# Nanobody against a HicA family toxin: substitution notes

The site on this target poses a mixed chemical problem. An exposed phenylalanine and a leucine on a helix want greasy or aromatic partners, yet lysines, an arginine and an aspartate surround them and want charged or polar ones. A binder has to serve both demands at once, with loops that also follow the target's own loops.

The target is a bacterial HicA family toxin, the toxin half of a type II toxin-antitoxin system. The binder is a nanobody. The structures are modelled, and every verdict on binding comes from a computed estimate of the interface, not from a measurement. Residues are numbered sequentially along each chain as shown, not by an antibody scheme.

Target sequence: MAVREKRQIEGALERKGFTCRVTDHKYYYYYSLAGKKTLVKTKVSLGGKPKTIGGDLLSFMARQCKLTTPEFLELVDCTMDQKIYERVLFDRGLSLE

Starting nanobody: EVQLVESGGGVVQPGGSLRLSCAASGSIFDDNAMAWYRQAPGKQRELVALIFDDGNIDSADSVKGRFTISRVNAKDTVYLQMNSLRPEDTALYYCYMLQYLRDDAAVYWGQGTLVTVSS

Predicted structure:
């Protein structure tokens, strides 16, 4: 099944409007194009192993981002930009306050 | 180090309701996700419903509007309320936990509880 580099995912999230805060994990919070913090968030482990994310972790990250796994991979692979992503969130009823 | 024990399965008529429970015990970290999966005879195990530590939920399209996942008491117990049951919901239902560790994640499965929907 689909697997992506952890650093690729982290970089994509930052480029697509997520801001990272590090505590026991790296937490990524989505801020809308209007600059407002939304309820969308996900997280990535701090450690350097494993260097990839796949399986249930990947699918659960996608669901936290309000996406299917294929859609999440589009976001990670940069075939979905932030404008398209925010449109998807809006269409799915997320408040972009 | 985590044990998941399901209960609440049984035989019910179409249109009926059941509530499944899953009690988690052992070395449980605050940071986890819990879910229900099911496996019907001859089919692949599939995700039914998922709840994260922040209360965010998701569920399979086939059960939306009929099944509701919830969790209580520091997320040690998860429930699946199953309404408007259909014969195709007949399956072995498994509790699942994914614990978010510092470097990785740990996955735990329950032994399953059988749900039979028949007239």
């Amino acid at each position: 099944m689909a697997v992506r580099e952890k650093r690729q995912i982290e970089g994509a999230l930052e480029r697509k409007g997520f801001t990272c805060r590090v505590t026991d994990h790296k937490y990524y919070y989505y801020y809308s194009l209007a600059g407002k913090k939304t309820l969308v968030k996900t997280k990535v482990s701090l450690g350097g192993k494993p260097k990839t994310i796949g399986g249930d972790l990947l699918s659960f990250m996608a669901r936290q981002c309000k996406l299917t796994t294929p859609e999440f991979l589009e976001l990670v692979d940069c075939t979905m930009d932030q404008k398209i992503y925010e449109r998807v969130l809006f269409d799915r009823g997320l408040s972009l306050e | 180090e985590v044990q998941l024990v399901e209960s609440g399965g049984g035989v019910v008529q179409p249109g009926g309701s059941l509530r499944l429970s899953c009690a988690a015990s052992g070395s449980i970290f605050d940071d986890n996700a819990m879910a229900w999966y099911r496996q019907a005879p001859g089919k692949q195990r599939e995700l039914v419903a998922l709840i994260f530590d922040d209360g965010n939920i998701d569920s399979a399209d086939s059960v939306k509007g009929r099944f509701t996942i919830s969790r209580v008491n520091a997320k040690d117990t998860v429930y699946l309320q199953m309404n408007s049951l259909r014969p195709e919901d007949t399956a072995l239902y498994y509790c699942y936990m994914l614990q978010y560790l510092r470097d990785d994640a740990a996955v735990y499965w329950g032994q399953g509880t059988l749900v039979t929907v028949s007239s």

In the starting model, the binder's Asp31 and Asp53 form salt bridges with the target's Lys43, Asp54 with Lys41, and Asp58 with Arg63. Ala33, Leu50, Phe52, Tyr96 and Leu98 gather on the target's Phe60. The rest of CDR3 runs along the target's loops. This is the first working design; each mutant below is compared with the working design of its moment.

1. The first mutant combines Tyr96 to Arg and Asp104 to Asn, both in CDR3. Tyr96 hydrogen-bonds to the target's Asp56 and lies against Asp56 and Phe60; Asp104 rests on Pro50. For the double variant, the predicted strength of binding shrinks greatly, and the working design stays. The model gives no reliable placement for either new residue. Arginine's charge should suit Asp56, so the missing aromatic ring beside Phe60 may matter more, but the pair leaves this open.

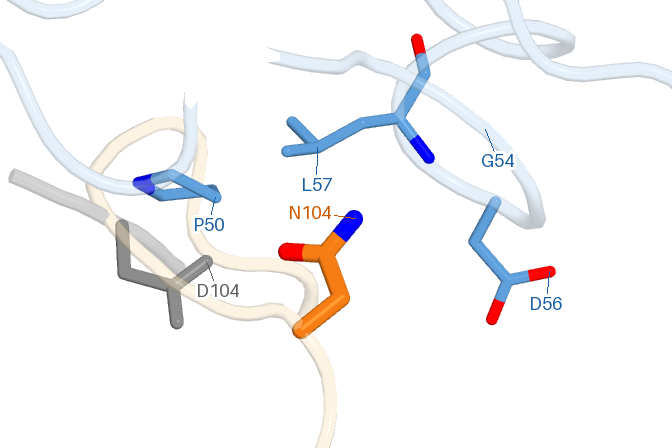
Asp104 to Asn, with the old side chain gray, the new one orange and the target's Pro50, Gly54, Asp56 and Leu57 blue, the variant laid onto the earlier design's pose. Here and below, any dashes link polar atoms that lie close in one sampled model; the description keeps to bonds found in a majority of the models.

2. The next mutant carries Tyr100 to Lys and Asp103 to Trp, also in CDR3. Tyr100 packs against the target's Lys43 and Leu57, while the backbone of Asp103 hydrogen-bonds to Ser45. Once both substitutions are made, the binder is predicted to grip the target far more loosely than the working design does, which is kept. Neither new side chain is placed with confidence. Lysine at 100 probably brings a repelling positive charge to Lys43, though tryptophan at 103 may share the blame.

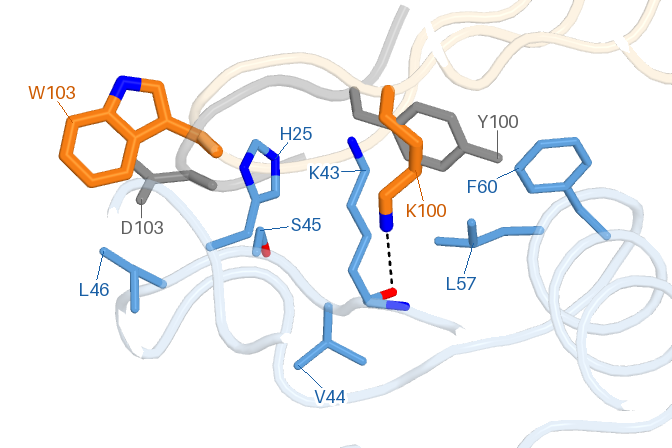
Tyr100 to Lys and Asp103 to Trp, near the target's His25, Lys43, Val44, Ser45, Leu46, Leu57 and Phe60.

3. This mutant has one substitution, Arg102 to Lys, in the middle of CDR3. Arg102 meets the target through backbone-to-backbone hydrogen bonds with Leu46 and Gly47. The variant is annotated as affinity-preserving by prediction, about level with the working design, and is not carried forward. Lys102 makes only slight contact with Ser45, Leu46 and Gly47. The kept positive charge may help, but the contacts alone do not explain why so little changes.

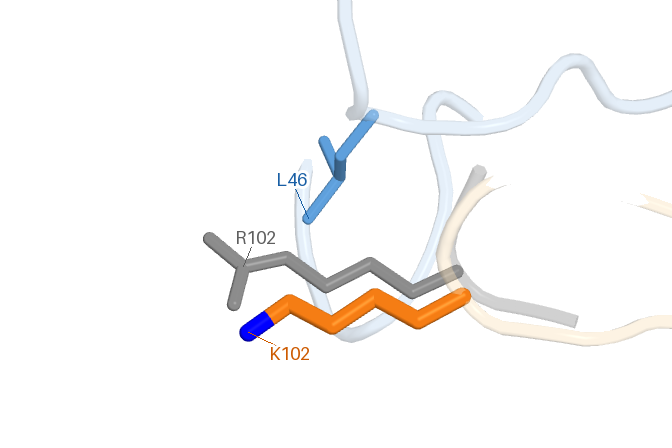
Arg102 to Lys beside the target's Leu46.

4. Here Leu50 to Met and Phe52 to Leu change CDR2 together. Leu50 packs on the target's Phe60, and Phe52 on Phe60 and Gln64. For this variant, the predicted strength of binding shrinks, and the working design stays. Both new residues keep those same contacts. The losses lie elsewhere: Asp54 no longer bridges to Lys41, Arg102 drops its backbone bond with Gly47, and Asp104 leaves Pro50. The missing charge pair is a likely contributor, but neither substitution can be singled out.

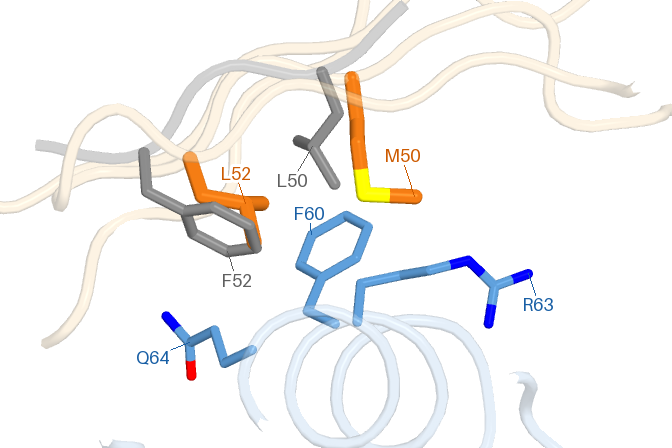
Leu50 to Met and Phe52 to Leu, near the target's Phe60, Arg63 and Gln64.

5. Leu98 to Asp is paired with Asp103 to Asn in CDR3. Leu98 packs on the target's Leu57 and Phe60, and the backbone of Asp103 hydrogen-bonds to Ser45. Once these substitutions are in, the binder is expected to hold the target much more loosely than the working design, which remains in place. Neither new residue settles into a trustworthy position. A charged aspartate is a poor match for the greasy pair Leu57 and Phe60, which probably accounts for some of the loss, though the trial does not isolate it.

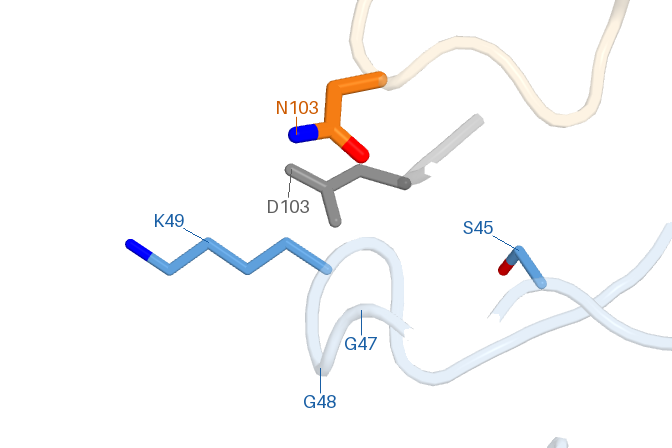
Asp103 to Asn, near the target's Ser45, Gly47, Gly48 and Lys49, the variant laid onto the earlier design's pose.

6. Tyr96 to Leu comes with Asp103 to Glu. Tyr96 both hydrogen-bonds to the target's Asp56 and packs on Asp56 and Phe60; Asp103 offers its backbone to Ser45. The variant is annotated as strongly affinity-lowering by prediction, so the working design is unchanged. Again the model cannot place the new residues reliably. Leucine is greasy enough for Phe60 but has no polar group for Asp56, a plausible weakness, with the effect of Glu103 unseparated.

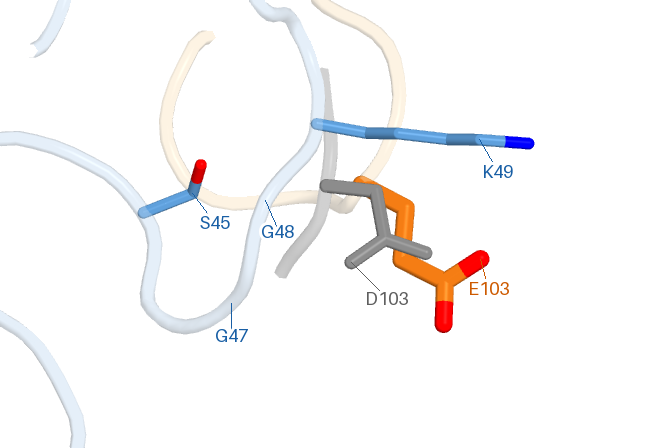
Asp103 to Glu, near the target's Ser45, Gly47, Gly48 and Lys49.

7. Ala105 to Tyr is made alone, late in CDR3, where the small alanine only grazes the target's Leu57. For this variant, the predicted strength of binding grows, and Tyr105 enters the working design. The new ring packs on Pro50 and Leu57. Nearby, the backbone of Tyr100 gains a hydrogen bond to His25 and Asp104 packs on Lys49, while Tyr100 leaves Leu57 and the backbone bonds from Arg102 to Gly47 and from Asp103 to Ser45 disappear. The larger aromatic surface probably outweighs those losses.

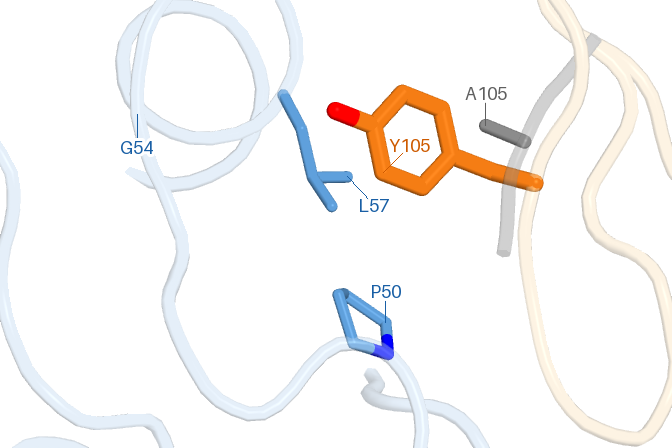
Ala105 to Tyr, near the target's Pro50, Gly54 and Leu57.

8. The same position is tested again with Tyr105 to Met, replacing the ring that covers the target's Pro50 and Leu57. Once this is made, the binder is predicted to grip the target far more loosely than the working design does, and Tyr105 is retained. Met105 still packs on Leu57 but not on Pro50, and Asp104 loses Lys49. Being greasy seems not to be enough here; the aromatic ring is the likely difference.

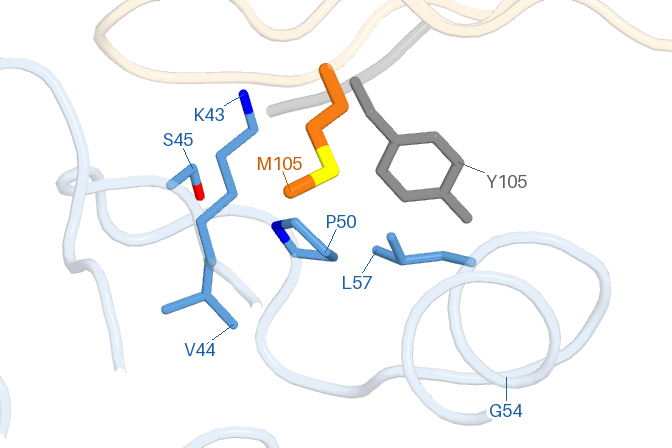
Tyr105 to Met, near the target's Lys43, Val44, Ser45, Pro50, Gly54 and Leu57.

9. Leu50 to Val in CDR2 is combined with Leu101 to Asn in CDR3. Leu50 packs on the target's Phe60, and the backbone of Leu101 hydrogen-bonds to His25. The variant is annotated as affinity-lowering by prediction, and the working design stays. Val50 keeps Phe60, and the framework's Leu47 joins it there. Tyr105 packs on Ser45 and its side chain bonds to that residue's backbone. However, Asn101 only brushes His25 and Ser45, and Tyr100 also loses its backbone bond to His25. Those lost polar contacts may outweigh the gains, but the two substitutions are not separated.

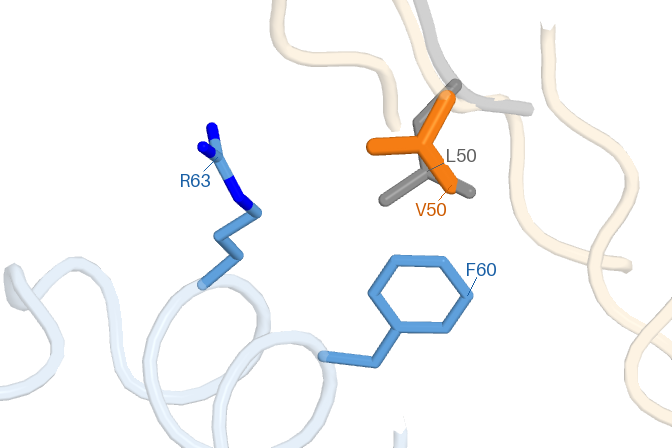
Leu50 to Val, near the target's Phe60 and Arg63.

10. Leu50 to Arg and Tyr105 to Leu are made together. Leu50 packs on the target's Phe60; Tyr105 covers Pro50 and Leu57. For this variant, the predicted strength of binding shrinks greatly, and neither substitution is kept. Both new residues lack a dependable placement. A charged arginine is an unlikely partner for Phe60's greasy ring, but the loss of Tyr105 could matter as much.

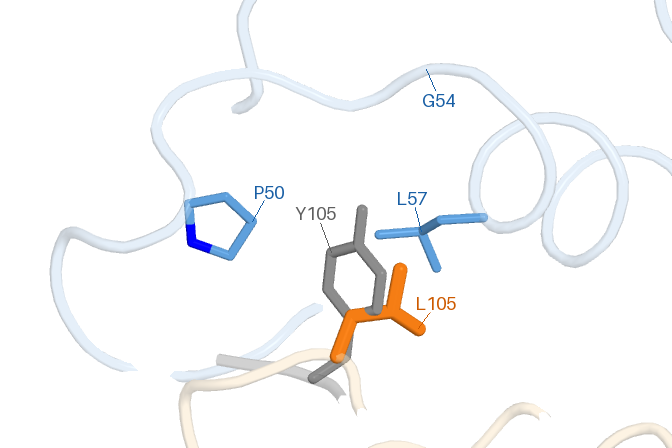
Tyr105 to Leu, near the target's Pro50, Gly54 and Leu57.

11. Tyr96 to His joins Asp103 to Tyr. Tyr96 hydrogen-bonds to the target's Asp56 and packs on Asp56 and Phe60, whereas Asp103 now has only glancing contact with the loop from Ser45 to Pro50. Once both are made, the binder is predicted to grip the target more tightly than the working design does, so His96 and Tyr103 are carried forward. His96 reproduces all of Tyr96's contacts, and Tyr103 packs on Leu46. That added greasy contact is a reasonable explanation, though the pair is not split.

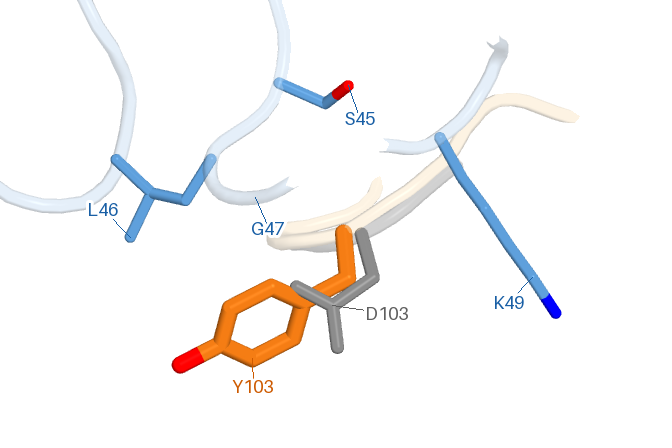
Asp103 to Tyr, near the target's Ser45, Leu46, Gly47 and Lys49.

12. Val107 to Pro is a single substitution near the end of CDR3, where valine lightly touches the target's Asp56. The variant is annotated as strongly affinity-lowering by prediction, and Val107 stays. No reliable position emerges for Pro107. So slight a contact does not explain so large a drop; proline's rigidity may disturb the loop around it.

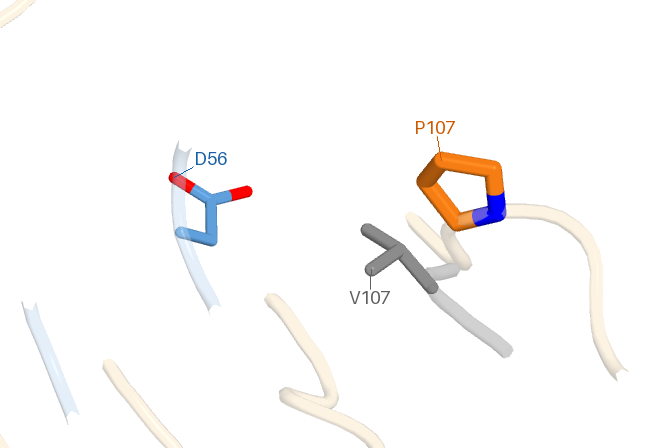
Val107 to Pro beside the target's Asp56, the variant laid onto the earlier design's pose.

13. Phe52 to Leu is now made by itself in CDR2. Phe52 packs on the target's Phe60 and Gln64. For this variant, the predicted strength of binding persists, about equal to the working design, which is left as it is. Leu52 keeps Gln64 but gives up Phe60. Other greasy binder residues already cover Phe60, which may be why the smaller side chain is tolerated.

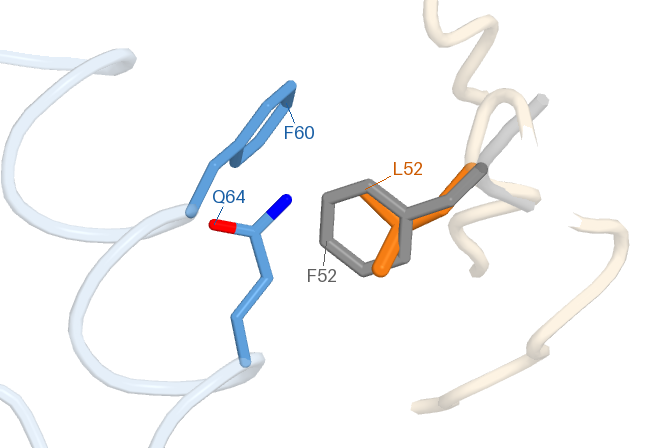
Phe52 to Leu, near the target's Phe60 and Gln64.

14. Asp58 to Gln, at the far end of CDR2, replaces a residue that packs on the target's Arg63 and forms a salt bridge with it. Once this is made, the binder is expected to hold the target far more loosely than the working design, and Asp58 is kept. The modelled binder takes up a different pose, with the Gln58 side chain hydrogen-bonding to the backbone of the target's Lys37. Neutral glutamine cannot form the salt bridge to Arg63, a likely cause of the loss.

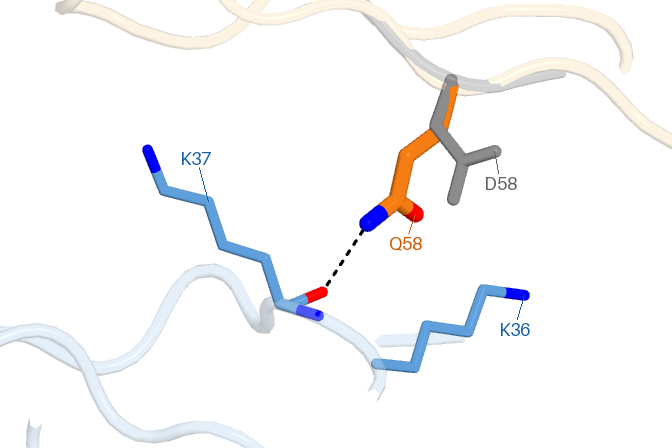
Asp58 to Gln, near the target's Lys36 and Lys37, with the old binder laid onto the new pose.

15. His96 to Tyr restores the original residue while Tyr100 to Trp enlarges its neighbor in CDR3. His96 bonds to the target's Asp56 and packs on Asp56 and Phe60; Tyr100 packs on Lys43 and bonds through its backbone to His25. The variant is annotated as affinity-lowering by prediction, and the working design stands. Tyr96 matches His96's contacts. Trp100 packs on Lys43 and Leu57 but loses the His25 bond. Asp31 now packs on His25 and Lys43, and Leu101's backbone bonds to Ser45. With gains on this scale, the contacts do not clearly explain the decline.

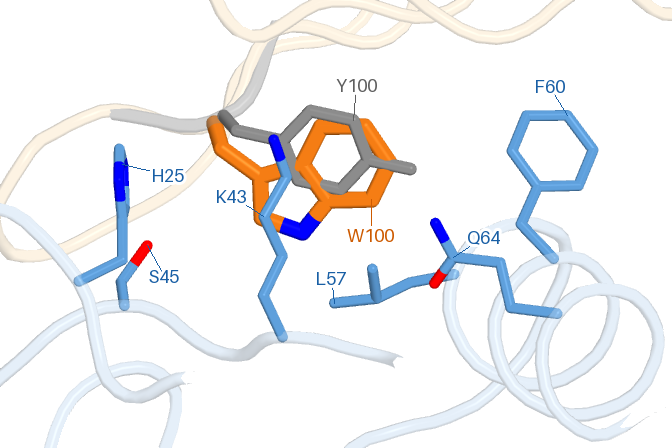
Tyr100 to Trp, near the target's His25, Lys43, Ser45, Leu57, Phe60 and Gln64.

16. Ala33 to Tyr in CDR1 is paired with Tyr105 to Ile. Ala33 packs on the target's Phe60, and Tyr105 on Pro50 and Leu57. For this variant, the predicted strength of binding shrinks greatly, and both original residues remain. Tyr33 packs on Lys43 and Phe60 and hydrogen-bonds to Gln64, but Ile105 reaches only Pro50, and Leu101 loses its backbone bond to His25. The missing ring at 105 is a plausible cause, although bulky Tyr33 may contribute.

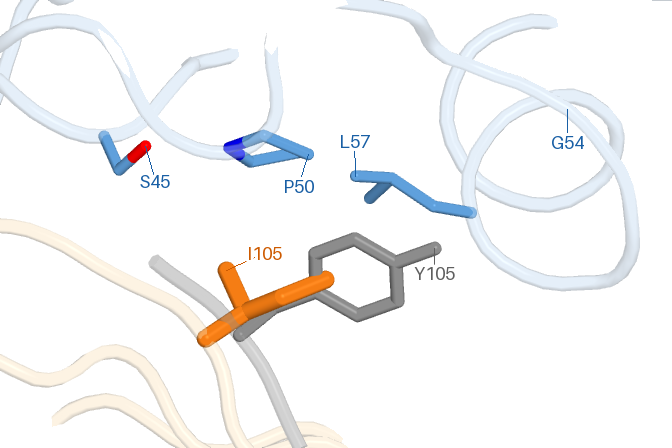
Tyr105 to Ile, near the target's Ser45, Pro50, Gly54 and Leu57.

17. Leu50 to Val returns, now with Asp104 to Asn. Leu50 packs on the target's Phe60, and Asp104 on Lys49. Once both are made, the binder is predicted to grip the target more tightly than the working design does, and Val50 and Asn104 are carried forward. Val50 stays on Phe60, Asn104 only skims Ser45, Lys49 and Pro50, and Asp54 now also packs on Lys41. These modest shifts do not fully explain the gain, nor do they show which substitution brings it.

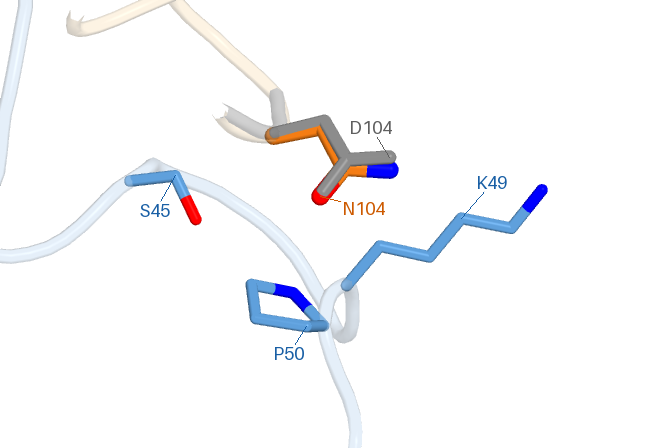
Asp104 to Asn, near the target's Ser45, Lys49 and Pro50.

18. Val50 to Leu and Tyr103 to Asp each restore a starting residue. Val50 packs on the target's Phe60, and Tyr103 on Leu46. The variant is annotated as affinity-lowering by prediction, and the working design is unchanged. Leu50 packs on Phe60 and Arg63, Asp103 forms a backbone-to-backbone bond with Lys49, and Asn104 packs on Lys49. In exchange, Leu47 leaves Arg63, Asp54 stops packing on Lys41, and Tyr100 no longer packs on His25. Aspartate also cannot offer Leu46 a greasy surface, a probable but unisolated part of the loss.

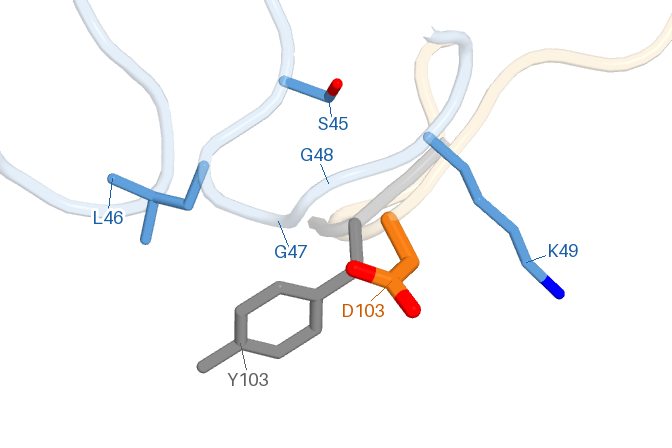
Tyr103 to Asp, near the target's Ser45, Leu46, Gly47, Gly48 and Lys49.

The best design overall is therefore the mutant from paragraph 17, with Val50, His96, Tyr103, Asn104 and Tyr105. It is predicted to bind far better than the starting nanobody, and its modelled interface is confident.

Final nanobody: EVQLVESGGGVVQPGGSLRLSCAASGSIFDDNAMAWYRQAPGKQRELVAVIFDDGNIDSADSVKGRFTISRVNAKDTVYLQMNSLRPEDTALYYCHMLQYLRYNYAVYWGQGTLVTVSS

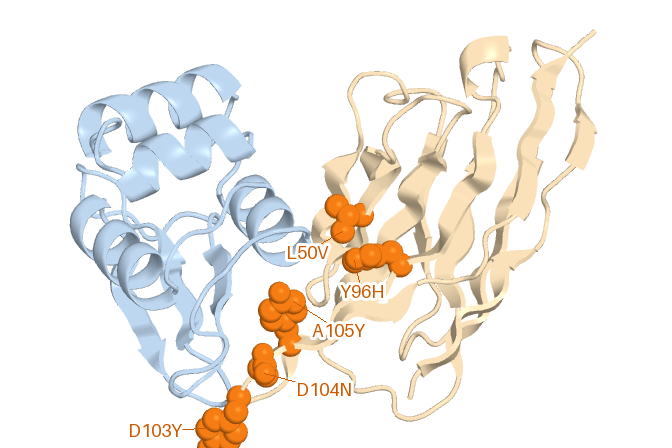
The whole final complex, target pale blue and binder pale orange, with the side chains that differ from the start as orange spheres.

## What this target wants from a binder

The predictions favor a greasy and aromatic center with acids around it. For the target's Phe60, small or medium nonpolar side chains at binder positions 33, 50 and 98 fit the best model. Charge at 50 or 98 appears only in variants with large predicted losses, always beside a second substitution. Position 52 accepts phenylalanine or leucine about equally when tested alone.

Position 96 seems to need a ring that can also hydrogen-bond to Asp56: tyrosine and histidine both do this, while the arginine and leucine variants fare far worse, each in a pair. Position 105 gives the clearest lesson. Tyrosine over Pro50 and Leu57 helps on its own, methionine alone costs a great deal, and the leucine and isoleucine pairs agree. Tyrosine at 103, against Leu46, looks favorable but is never tested alone.

Acids suit the basic rim. Asp58 opposite Arg63 has direct support, since glutamine alone brings a large predicted loss. Asp31 and Asp53 facing Lys43, and Asp54 facing Lys41, make sense by charge but are never substituted.

In the rest of CDR3, tyrosine at 100 is the safer choice over lysine or tryptophan, and leucine at 101 over asparagine, though all of that evidence comes from pairs. Lysine can replace arginine at 102 with little predicted change. Position 104 stays unsettled, because asparagine appears in both a losing and a winning pair. Proline at 107 is best avoided.